Edits to an antibody Fv against a MerR-family regulator

The target is a transcriptional regulator of the MerR family from Listeria grayi; the sequence may be one domain of it: MKEVVTKTGINAYTIRYYEKAGLLRISREENGIRNFSDEEVWQLQQLSYFRQAGVPIKDLKTMFNGEMAEADIIDILYNAKKKITAELEEIQATQKYLDHKIAWHVNKGPEVTAELCGRG
The binder is an antibody Fv, numbered sequentially along each chain (H: heavy, L: light), starting from: VH: QVQLQQPGAELVRPGASVKLSCKASGYSFRFSSMNWFKQRPDQGLEWIGRINLYFGTAHYNQKFKDKAILTVDRSSSTAYMQLSSLTSEDSAVYYCTRKGFPFSLNYYLDYWGQGTSVTVSS VL: DVVMTQTPLSLPVSLGDQASISCRSSQTVSYREEYTYLHWYLQKPGQSPKLLIYKVSNRASGVPDRFSGSGSGTDFTLKISRVEAEDLGVYFCSQLLYFPYTFGGGTKLEIK

This is the structural model for those sequences.
């Protein structure tokens, strides 16, 4: 467990959650300790990316268990990319707004800013 | 080297069942899917279904869902297809073939077994 | 089901000839016009199918450059610029985008 957390950057709680959700079937040694294959470590990293992109757990389960045709898998990936692209645009818009606010306060000075906001 | 080993022939009686094997070697078996095809003389290839080798879950062509059962033994790297209630219509060559897991770069069926010839005769 | 229709069913040739095999799908096998899951296989006598061309035009490892694939939408073509004896057999097109996976009926390339 500790070695996998160090290698992937995925905390142990998240790894246990993925196993409990049925996204991994990690074998146990006779002493009950998890035995992660290199393929399972790679799969953990892929799961982390998909989760960061907002793909629901149920869709990941269906993708990984082979119940989806390629068309359905690609549709999920495009929808996830569309969501991430929209989030990036919102972050960029917020960045531009902050640039405007900074320029406003730098150019107007405290007394002018206080006068405009003097109602609060 | 990737290899998919199938027995060459099976002779079976009408009404019986047969369990066909496909033993894989030369790659990481658990991170692919195994597909099964039926080929009768002068006919094309019919997809029977596929099995995820990691989870053991199968997806079937509706035509074969009452005919075939796909299973896997991960410890022996062997996929199985059981055909039931055999008739002369089931006499064919049956192939196993590999397709990568959903996140694999393999978008195609890259390795095929040599096929098992099933003959159903009374 | 996506129906894959090949023509001709039989293609007699002399060694050194060009050969052209057509495959038509009953619907597009491209997702969002970016990914085309149309593949070609060759089945030599007494052998299992082997991958020849993947994603319309990409030769599989070890496939000679006399083989080329082309097409878009629902119409696809496999060409052999100079037929050799080792090229004889049955050629299949396939789609692996939708369930059920489907293959064409085959085109037998044979000597005149």
């Amino acid at each position: 467990m500790k070695e996998v957390v160090t290698k992937t950057g995925i905390n142990a709680y998240t790894i246990r959650y993925y196993e409990k959700a049925g996204l991994l079937r990690i074998s146990r040694e006779e002493n009950g300790i998890r035995n992660f294959s290199d393929e399972e470590v790679w799969q953990l990293q892929q799961l982390s990316y998909f989760r960061q992109a907002g793909v629901p757990i149920k869709d990941l389960k269906t993708m990984f268990n082979g119940e989806m045709a390629e068309a359905d898998i690609i549709d999920i990936l495009y929808n996830a990319k569309k969501k991430i692209t929209a989030e990036l645009e919102e972050i960029q818009a917020t960045q531009k707004y902050l640039d405007h606010k900074i320029a406003w306060h730098v150019n107007k000075g405290p007394e002018v800013t206080a006068e405009l906001c003097g109602r609060g | 080297q990737v290899q998919l080993q199938q027995p060459g022939a099976e002779l079976v009686r009408p009404g019986a069942s047969v369990k066909l094997s496909c033993k894989a070697s030369g790659y990481s078996f658990r991170f692919s899917s195994m597909n099964w095809f039926k080929q009768r003389p002068d006919q094309g290839l019919e997809w029977i279904g596929r099995i995820n080798l990691y989870f053991g879950t199968a997806h079937y062509n509706q035509k074969f869902k009452d005919k075939a059962i796909l299973t896997v033994d991960r410890s022996s790297s062997t996929a199985y297809m059981q055909l039931s209630s055999l008739t002369s219509e089931d006499s064919a060559v049956y192939y196993c073939t590999r397709k990568g897991f959903p996140f694999s770069l393999n978008y195609y069926l890259d390795y095929w077994g040599q096929g098992t010839s099933v003959t159903v005769s009374s | 089901d996506v129906v894959m229709t090949q023509t001709p069913l039989s293609l007699p040739v002399s060694l050194g000839d060009q050969a052209s095999i057509s495959c038509r799908s009953s619907q597009t096998v491209s997702y969002r016009e970016e990914y085309t899951y149309l593949h070609w296989y060759l089945q030599k006598p007494g052998q299992s199918p082997k991958l020849l061309i993947y994603k319309v035009s990409n030769r599989a490892s070890g496939v000679p450059d006399r083989f080329s694939g082309s097409g878009s939408g629902t119409d696809f073509t496999l060409k052999i610029s100079r037929v050799e004896a080792e090229d004889l057999g049955v050629y299949f097109c396939s789609q692996l985008l939708y369930f059920p996976y489907t293959f064409g009926g085959g085109t037998k390339l044979e000597i005149k």
The structures and binding effects described here were all computed by models; none of them is a laboratory result.

1. The first variant joined H:F101Y + L:R32I + L:L97Y. H:Phe101 sat against the target's Phe64, and L:Arg32 lay along its Tyr78. L:Leu97 touched Glu70 and Ala71 and shared backbone hydrogen bonds with both. The result was a predicted loss, so the template stayed as it was. The model could not place the new side chains reliably. Isoleucine at L:32 has neither charge nor a polar group, a possible cost beside Tyr78, but the three edits cannot be separated.

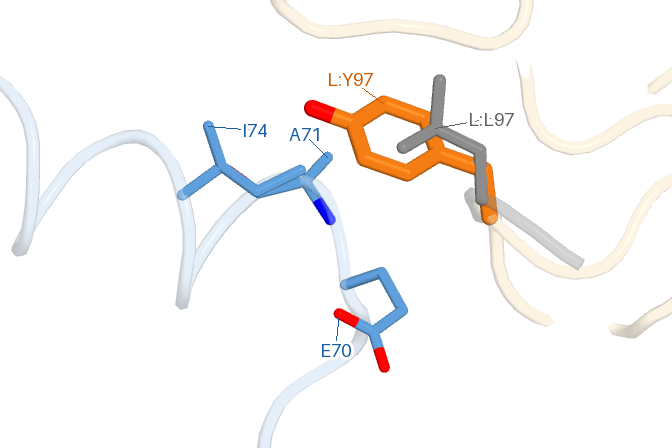
Close-up of L:L97Y laid onto the earlier design's pose, with the old side chain in gray, the new one in orange and target Glu70, Ala71 and Ile74 in blue. Throughout, dashed lines are the polar contacts of just the one model drawn; the description keeps to bonds found in a majority of the models.

2. Next came H:Y54N + L:Y31N. H:Tyr54 touched target Leu24, Arg25 and Glu40, with side-chain hydrogen bonds to Glu40 and to the backbone of Arg25. L:Tyr31 contacted Ile74, Asp75 and Tyr78 and hydrogen-bonded to Asp75. Predicted affinity was essentially unchanged, and the template was kept. H:Asn54 held Arg25 only through its own backbone, and L:Asn31 kept just Ile74, as expected of smaller side chains. H:Arg30 swapped its hydrogen bond to Ser37 for one to the backbone of Arg25, which may have offset part of the loss.

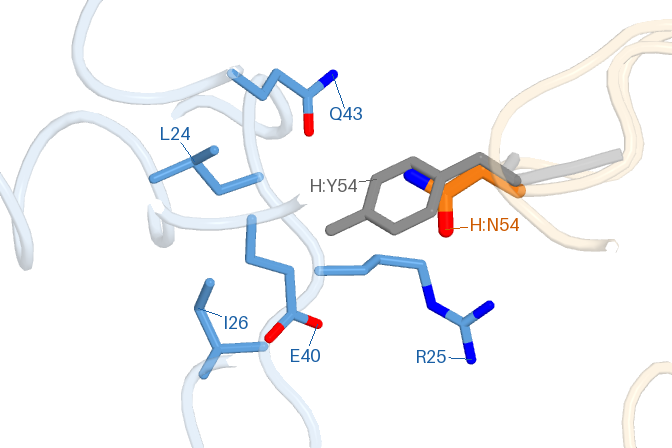
Close-up of H:Y54N with target Leu24, Arg25, Ile26, Glu40 and Gln43.

3. This variant carried H:F31Y + L:Y98N + L:F99L. H:Phe31 rested on target Glu39 and Glu40, L:Tyr98 on Ala71, and L:Phe99 on Met68 and Ala69. It is expected to be a much weaker binder, and the template did not change. No dependable placement came out for the new residues. L:F99L removes an aromatic ring next to Met68, which may have hurt, though any of the three edits could be responsible.

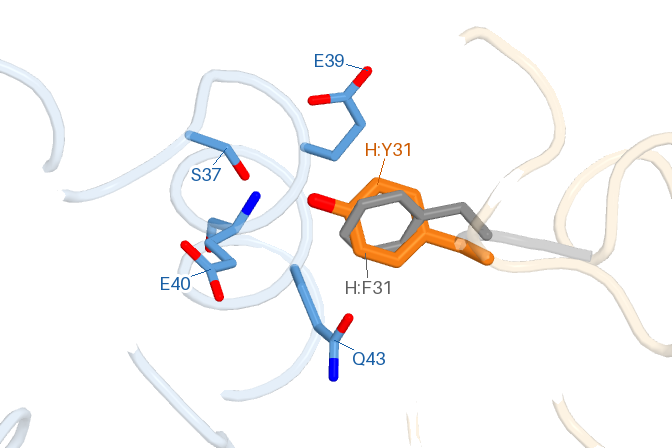
Close-up of H:F31Y laid onto the earlier design's pose, with target Ser37, Glu39, Glu40 and Gln43.

4. Two aromatic residues became valine in H:F101V + L:Y98V. H:Phe101 had met target Phe64, and L:Tyr98 had met Ala71. Predicted affinity held level, and the template remained. H:Val101 made no lasting contact, while L:Val98 only grazed Ala69 and Ala71. Elsewhere, H:Phe31 reached Gln43 and the backbone of H:Phe55 hydrogen-bonded to Arg25. Those gains may have balanced the smaller side chains, which suggests that neither aromatic ring was critical here.

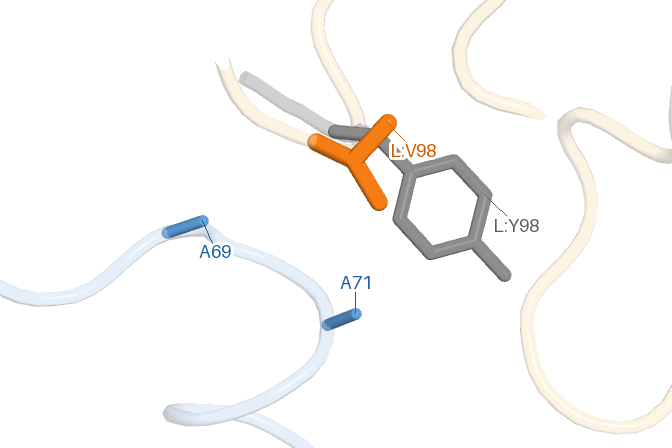
Close-up of L:Y98V with target Ala69 and Ala71.

5. H:Y54E + H:K99R changed two polar contacts. H:Tyr54 had the Leu24, Arg25 and Glu40 contacts described above, and H:Lys99 formed a salt bridge with target Glu70. The variant is predicted to bind about as well as the template, which was retained. H:Glu54 gained a salt bridge with Arg25, and H:Arg99 kept the one with Glu70. Against that, H:Phe55 lost its contacts with Leu23 and Arg25. The new charge pairing probably made up for the lost tyrosine contacts.

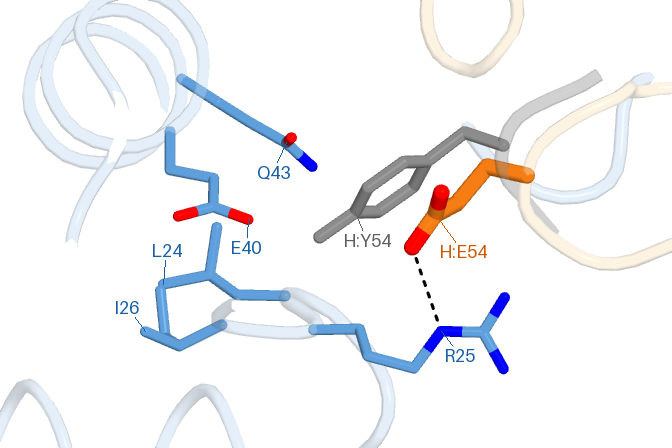
Close-up of H:Y54E with target Leu24, Arg25, Ile26, Glu40 and Gln43.

6. H:F55H + L:F99W followed. H:Phe55 lay against target Leu23, Arg25, Phe64 and Asn65, and L:Phe99 against Met68 and Ala69. Predicted affinity fell sharply, and the template stood. Neither new side chain could be placed with confidence. Histidine is more polar than phenylalanine, so it may suit the surface of Leu23 and Phe64 poorly, but the bulkier L:Trp99 could equally be at fault.

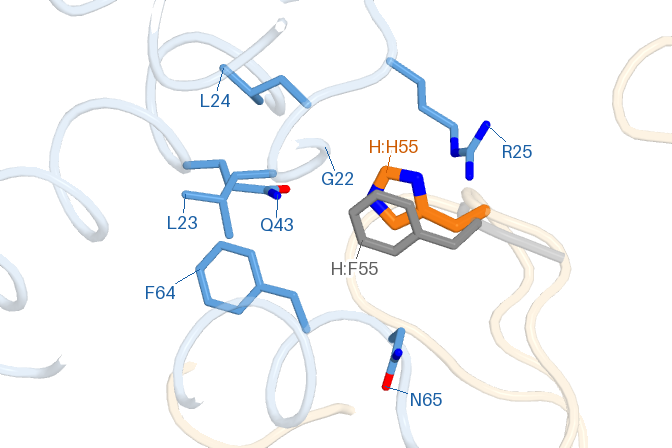
Close-up of H:F55H laid onto the earlier design's pose, with target Gly22, Leu23, Leu24, Arg25, Gln43, Phe64 and Asn65.

7. Three neighbors changed together in H:R50Y + H:Y54D + H:F55Y. H:Arg50 touched target Gly66 and hydrogen-bonded to the backbone of Met68. H:Tyr54 covered Leu24, Arg25 and Glu40, and H:Phe55 covered Leu23, Arg25, Phe64 and Asn65. The variant is predicted to impair binding, and the template was left alone. The new contacts could not be modelled reliably. H:Tyr55 brings a polar hydroxyl to a largely hydrophobic contact, one possible cost among three edits.

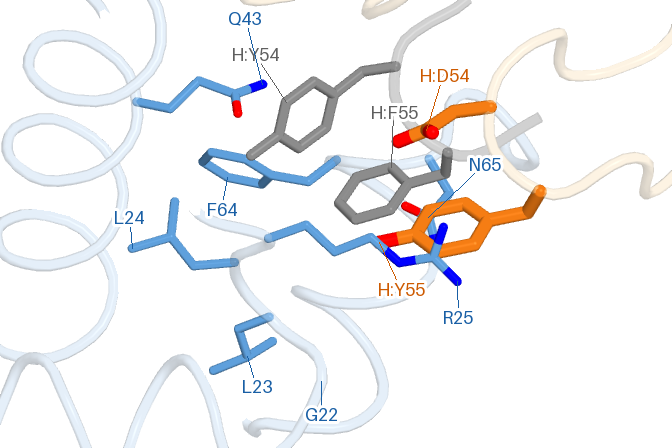
Close-up of H:F55Y and H:Y54D with target Gly22, Leu23, Leu24, Arg25, Gln43, Phe64 and Asn65.

8. H:F31R + L:R32Y altered one loop on each chain. H:Phe31 touched target Glu39 and Glu40, and L:Arg32 touched Tyr78. Predicted affinity rose, so both edits were carried forward into a new template. H:Arg31 moved onto Trp42, while H:Tyr54 added contacts with Glu39 and Gln43. L:Tyr32 touched Ile74 and Tyr78 and hydrogen-bonded to Asp75. A tyrosine offers both an aromatic ring and a hydroxyl, which probably suits that mixed surface, although the edits were not tested apart.

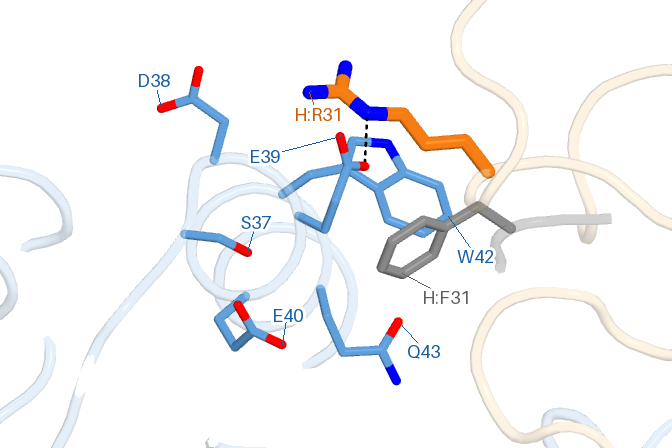
Close-up of H:F31R with target Ser37, Asp38, Glu39, Glu40, Trp42 and Gln43.

9. On the new template, H:T57N + L:Y98L was tried. H:Thr57 touched target Asn65 and hydrogen-bonded to its backbone, and L:Tyr98 sat on Ala71. Here the outcome was a predicted loss, and the template was unchanged. H:Asn57 still touched Asn65 but now hydrogen-bonded to Glu67 instead. L:Leu98 made only marginal contact with Ala69 and Ala71. Since L:Y98V had been tolerated with similarly thin contacts, the loss is not clearly explained.

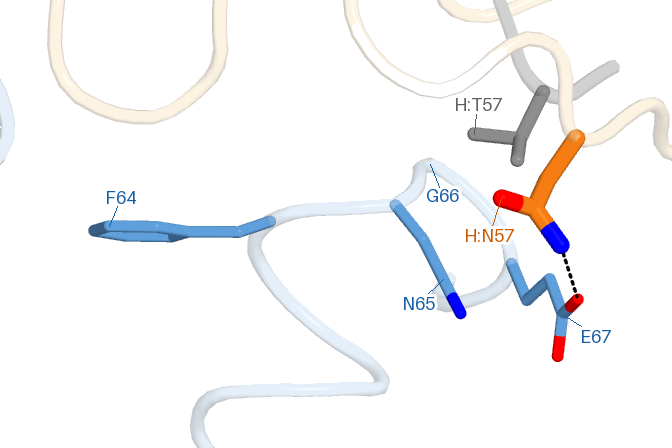
Close-up of H:T57N with target Phe64, Asn65, Gly66 and Glu67.

10. H:F103L + L:F99I replaced two phenylalanines with aliphatic residues. In this template H:Phe103 touched target Phe50, and L:Phe99 touched Met68 and Ala69. A large predicted loss followed, and the template stayed. Neither replacement could be placed with any certainty. Losing the aromatic ring beside Met68 may have mattered, but this variant alone cannot say which edit did the harm.

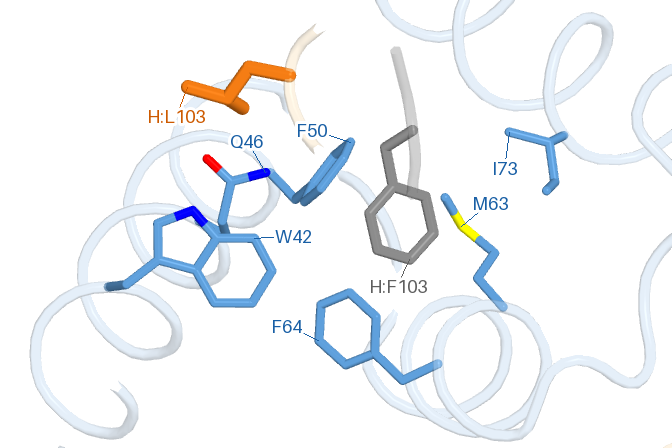
Close-up of H:F103L laid onto the earlier design's pose, with target Trp42, Gln46, Phe50, Met63, Phe64 and Ile73.

11. H:Y54W + L:Y31W + L:F99M came next. H:Tyr54 touched target Arg25, Glu39 and Gln43 and hydrogen-bonded to Glu40 and Arg25. L:Tyr31 touched Ala71, Ile74 and Asp75, with a hydrogen bond to Asp75, and L:Phe99 touched Met68 and Ala69. This is expected to be a far weaker binder, so the template was not replaced. No trustworthy new contacts emerged. The two tryptophans may be too large for their sites, but L:F99M confounds that reading.

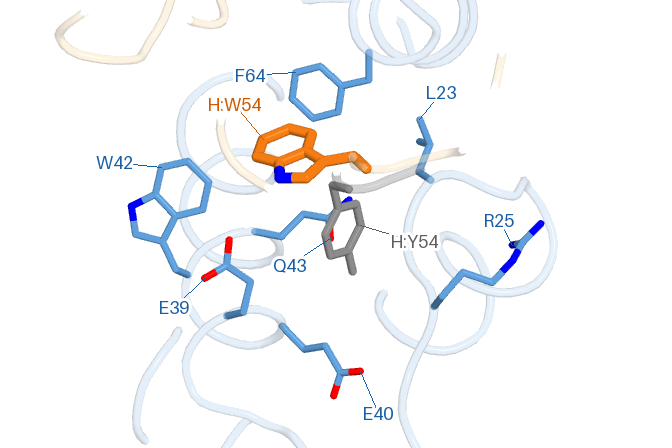
Close-up of H:Y54W with target Leu23, Arg25, Glu39, Glu40, Trp42, Gln43 and Phe64.

12. With H:R31T + H:F103W, the residues being replaced touched target Trp42 (H:Arg31) and Phe50 (H:Phe103). Predicted affinity barely moved, and the template was kept. H:Thr31 had no lasting contact, whereas H:Trp103 spread over Trp42, Phe50 and Phe64. H:Tyr54 gave up Glu39 and Gln43. The larger aromatic surface at H:103 may have compensated for what was lost around H:31.

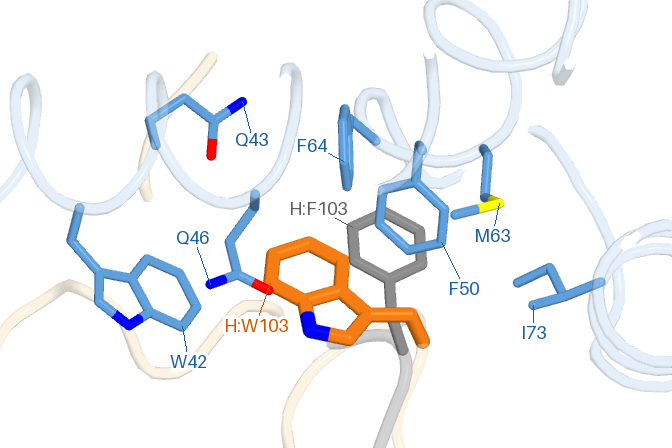
Close-up of H:F103W with target Trp42, Gln43, Gln46, Phe50, Met63, Phe64 and Ile73.

13. H:F55A + H:F103Y was the next pair. H:Phe55 touched target Leu23, Arg25 and Phe64, and H:Phe103 touched Phe50. Predicted affinity decreased, leaving the template in place. H:Ala55 had only slight contact with Arg25 and Asn65, while H:Tyr103 still met Phe50. H:Tyr54 also lost its hydrogen bond to Glu40. Alanine is probably too small to fill the place of phenylalanine, though H:F103Y may have contributed.

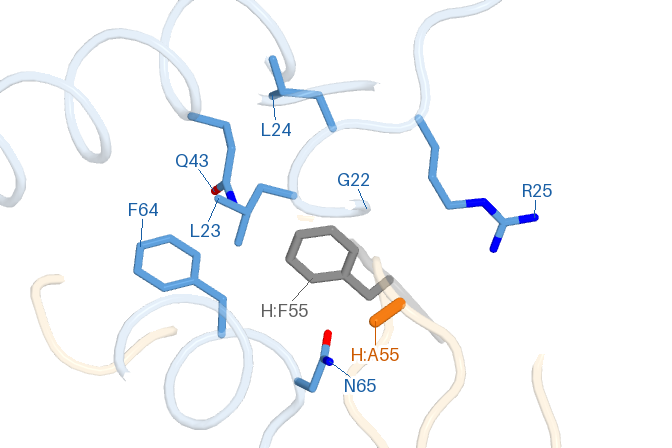
Close-up of H:F55A with target Gly22, Leu23, Leu24, Arg25, Gln43, Phe64 and Asn65.

14. H:N52V + H:F103L brought leucine back to H:103 with a different partner. H:Asn52 hydrogen-bonded to the backbone of target Phe64, and H:Phe103 touched Phe50. The variant is predicted to improve binding, and both edits joined the template. H:Val52 made only slight contact with Phe64, Asn65 and Gly66, but H:Leu103 met Phe50, Met63 and Phe64. An aliphatic side chain plausibly suits this hydrophobic patch. The result also hints that L:F99I, not H:F103L, caused the loss in variant 10.

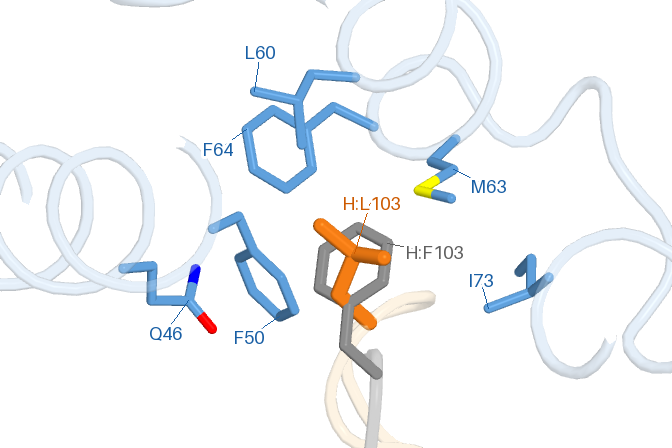
Close-up of H:F103L with target Gln46, Phe50, Leu60, Met63, Phe64 and Ile73.

15. H:F101Y + L:L96I followed. H:Phe101 touched target Trp42 and Phe64, and L:Leu96 made slight contact with Glu70. The predicted affinity showed no real change, and the template carried on. Both new residues kept the contacts of the old ones, in keeping with that result. The added hydroxyl at H:101 appears to be tolerated.

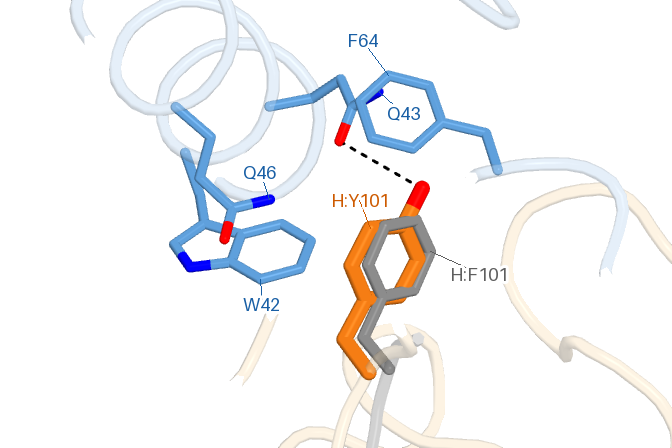
Close-up of H:F101Y with target Trp42, Gln43, Gln46 and Phe64.

16. H:R31F + L:E34D + L:L96Y restored the original phenylalanine at H:31. H:Arg31 had touched target Glu39 and Trp42, with a salt bridge to Glu39. L:Glu34 had no lasting contact, and L:Leu96 only a slight one with Glu70. Predicted affinity increased, and all three edits were adopted. H:Phe31 lay on Glu39 and Glu40, H:Ser28 hydrogen-bonded to Glu39, and H:Arg30 formed a salt bridge with Glu40. That neighboring arginine may have taken over the charge pairing. Contacts at L:34 and L:96 were essentially unchanged and explain nothing.

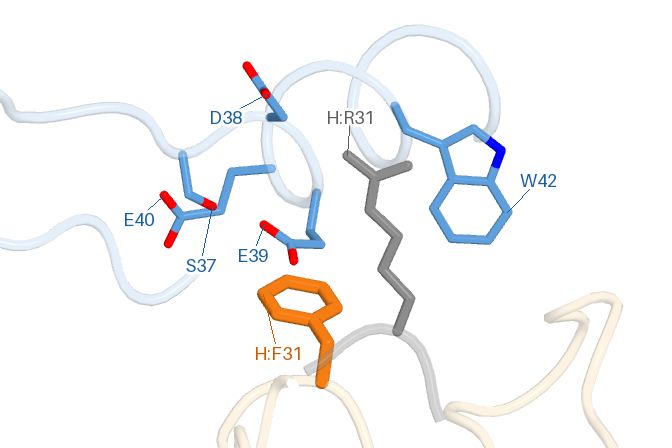
Close-up of H:R31F with target Ser37, Asp38, Glu39, Glu40 and Trp42.

The last variant was the overall best, a large predicted gain over the start, with a modelled interface of moderate confidence. It differs from the start by H:N52V, H:F103L, L:R32Y, L:E34D and L:L96Y: VH: QVQLQQPGAELVRPGASVKLSCKASGYSFRFSSMNWFKQRPDQGLEWIGRIVLYFGTAHYNQKFKDKAILTVDRSSSTAYMQLSSLTSEDSAVYYCTRKGFPLSLNYYLDYWGQGTSVTVSS VL: DVVMTQTPLSLPVSLGDQASISCRSSQTVSYYEDYTYLHWYLQKPGQSPKLLIYKVSNRASGVPDRFSGSGSGTDFTLKISRVEAEDLGVYFCSQYLYFPYTFGGGTKLEIK

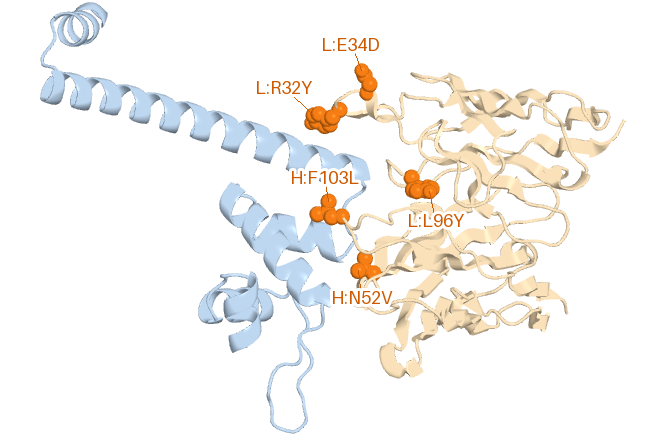
The whole final complex, target in pale blue and binder in pale orange, with the side chains that differ from the start as orange spheres.

What this target wants from a binder, as far as the predictions go, is a hydrophobic center with polar and charged contacts around it. They favor phenylalanine at H:55, against Leu23, Arg25 and Phe64; histidine, tyrosine and alanine there all appeared in losing variants. They also favor phenylalanine at L:99, on Met68 and Ala69, since leucine, tryptophan, isoleucine and methionine each came with a large predicted loss. Every one of those variants had other edits, so the case is consistent but not isolated.

At H:103, leucine is favored against Phe50, Met63 and Phe64, and tryptophan looked tolerable. At L:32, tyrosine suits Ile74, Asp75 and Tyr78, while isoleucine appeared in a loss. H:54 accepted asparagine or glutamate without a predicted change, but aspartate and tryptophan came in losing combinations, so tyrosine remains a sound choice. H:31 is less settled: phenylalanine and arginine each arrived in an improved variant. An arginine at H:30 can pair with the acidic Glu40.

The predictions give reason for caution about replacing H:Arg50, H:Thr57 or L:Leu97, though each was tested only once and in company. H:101 and L:98 seem more forgiving, as valine at both left predicted affinity unchanged.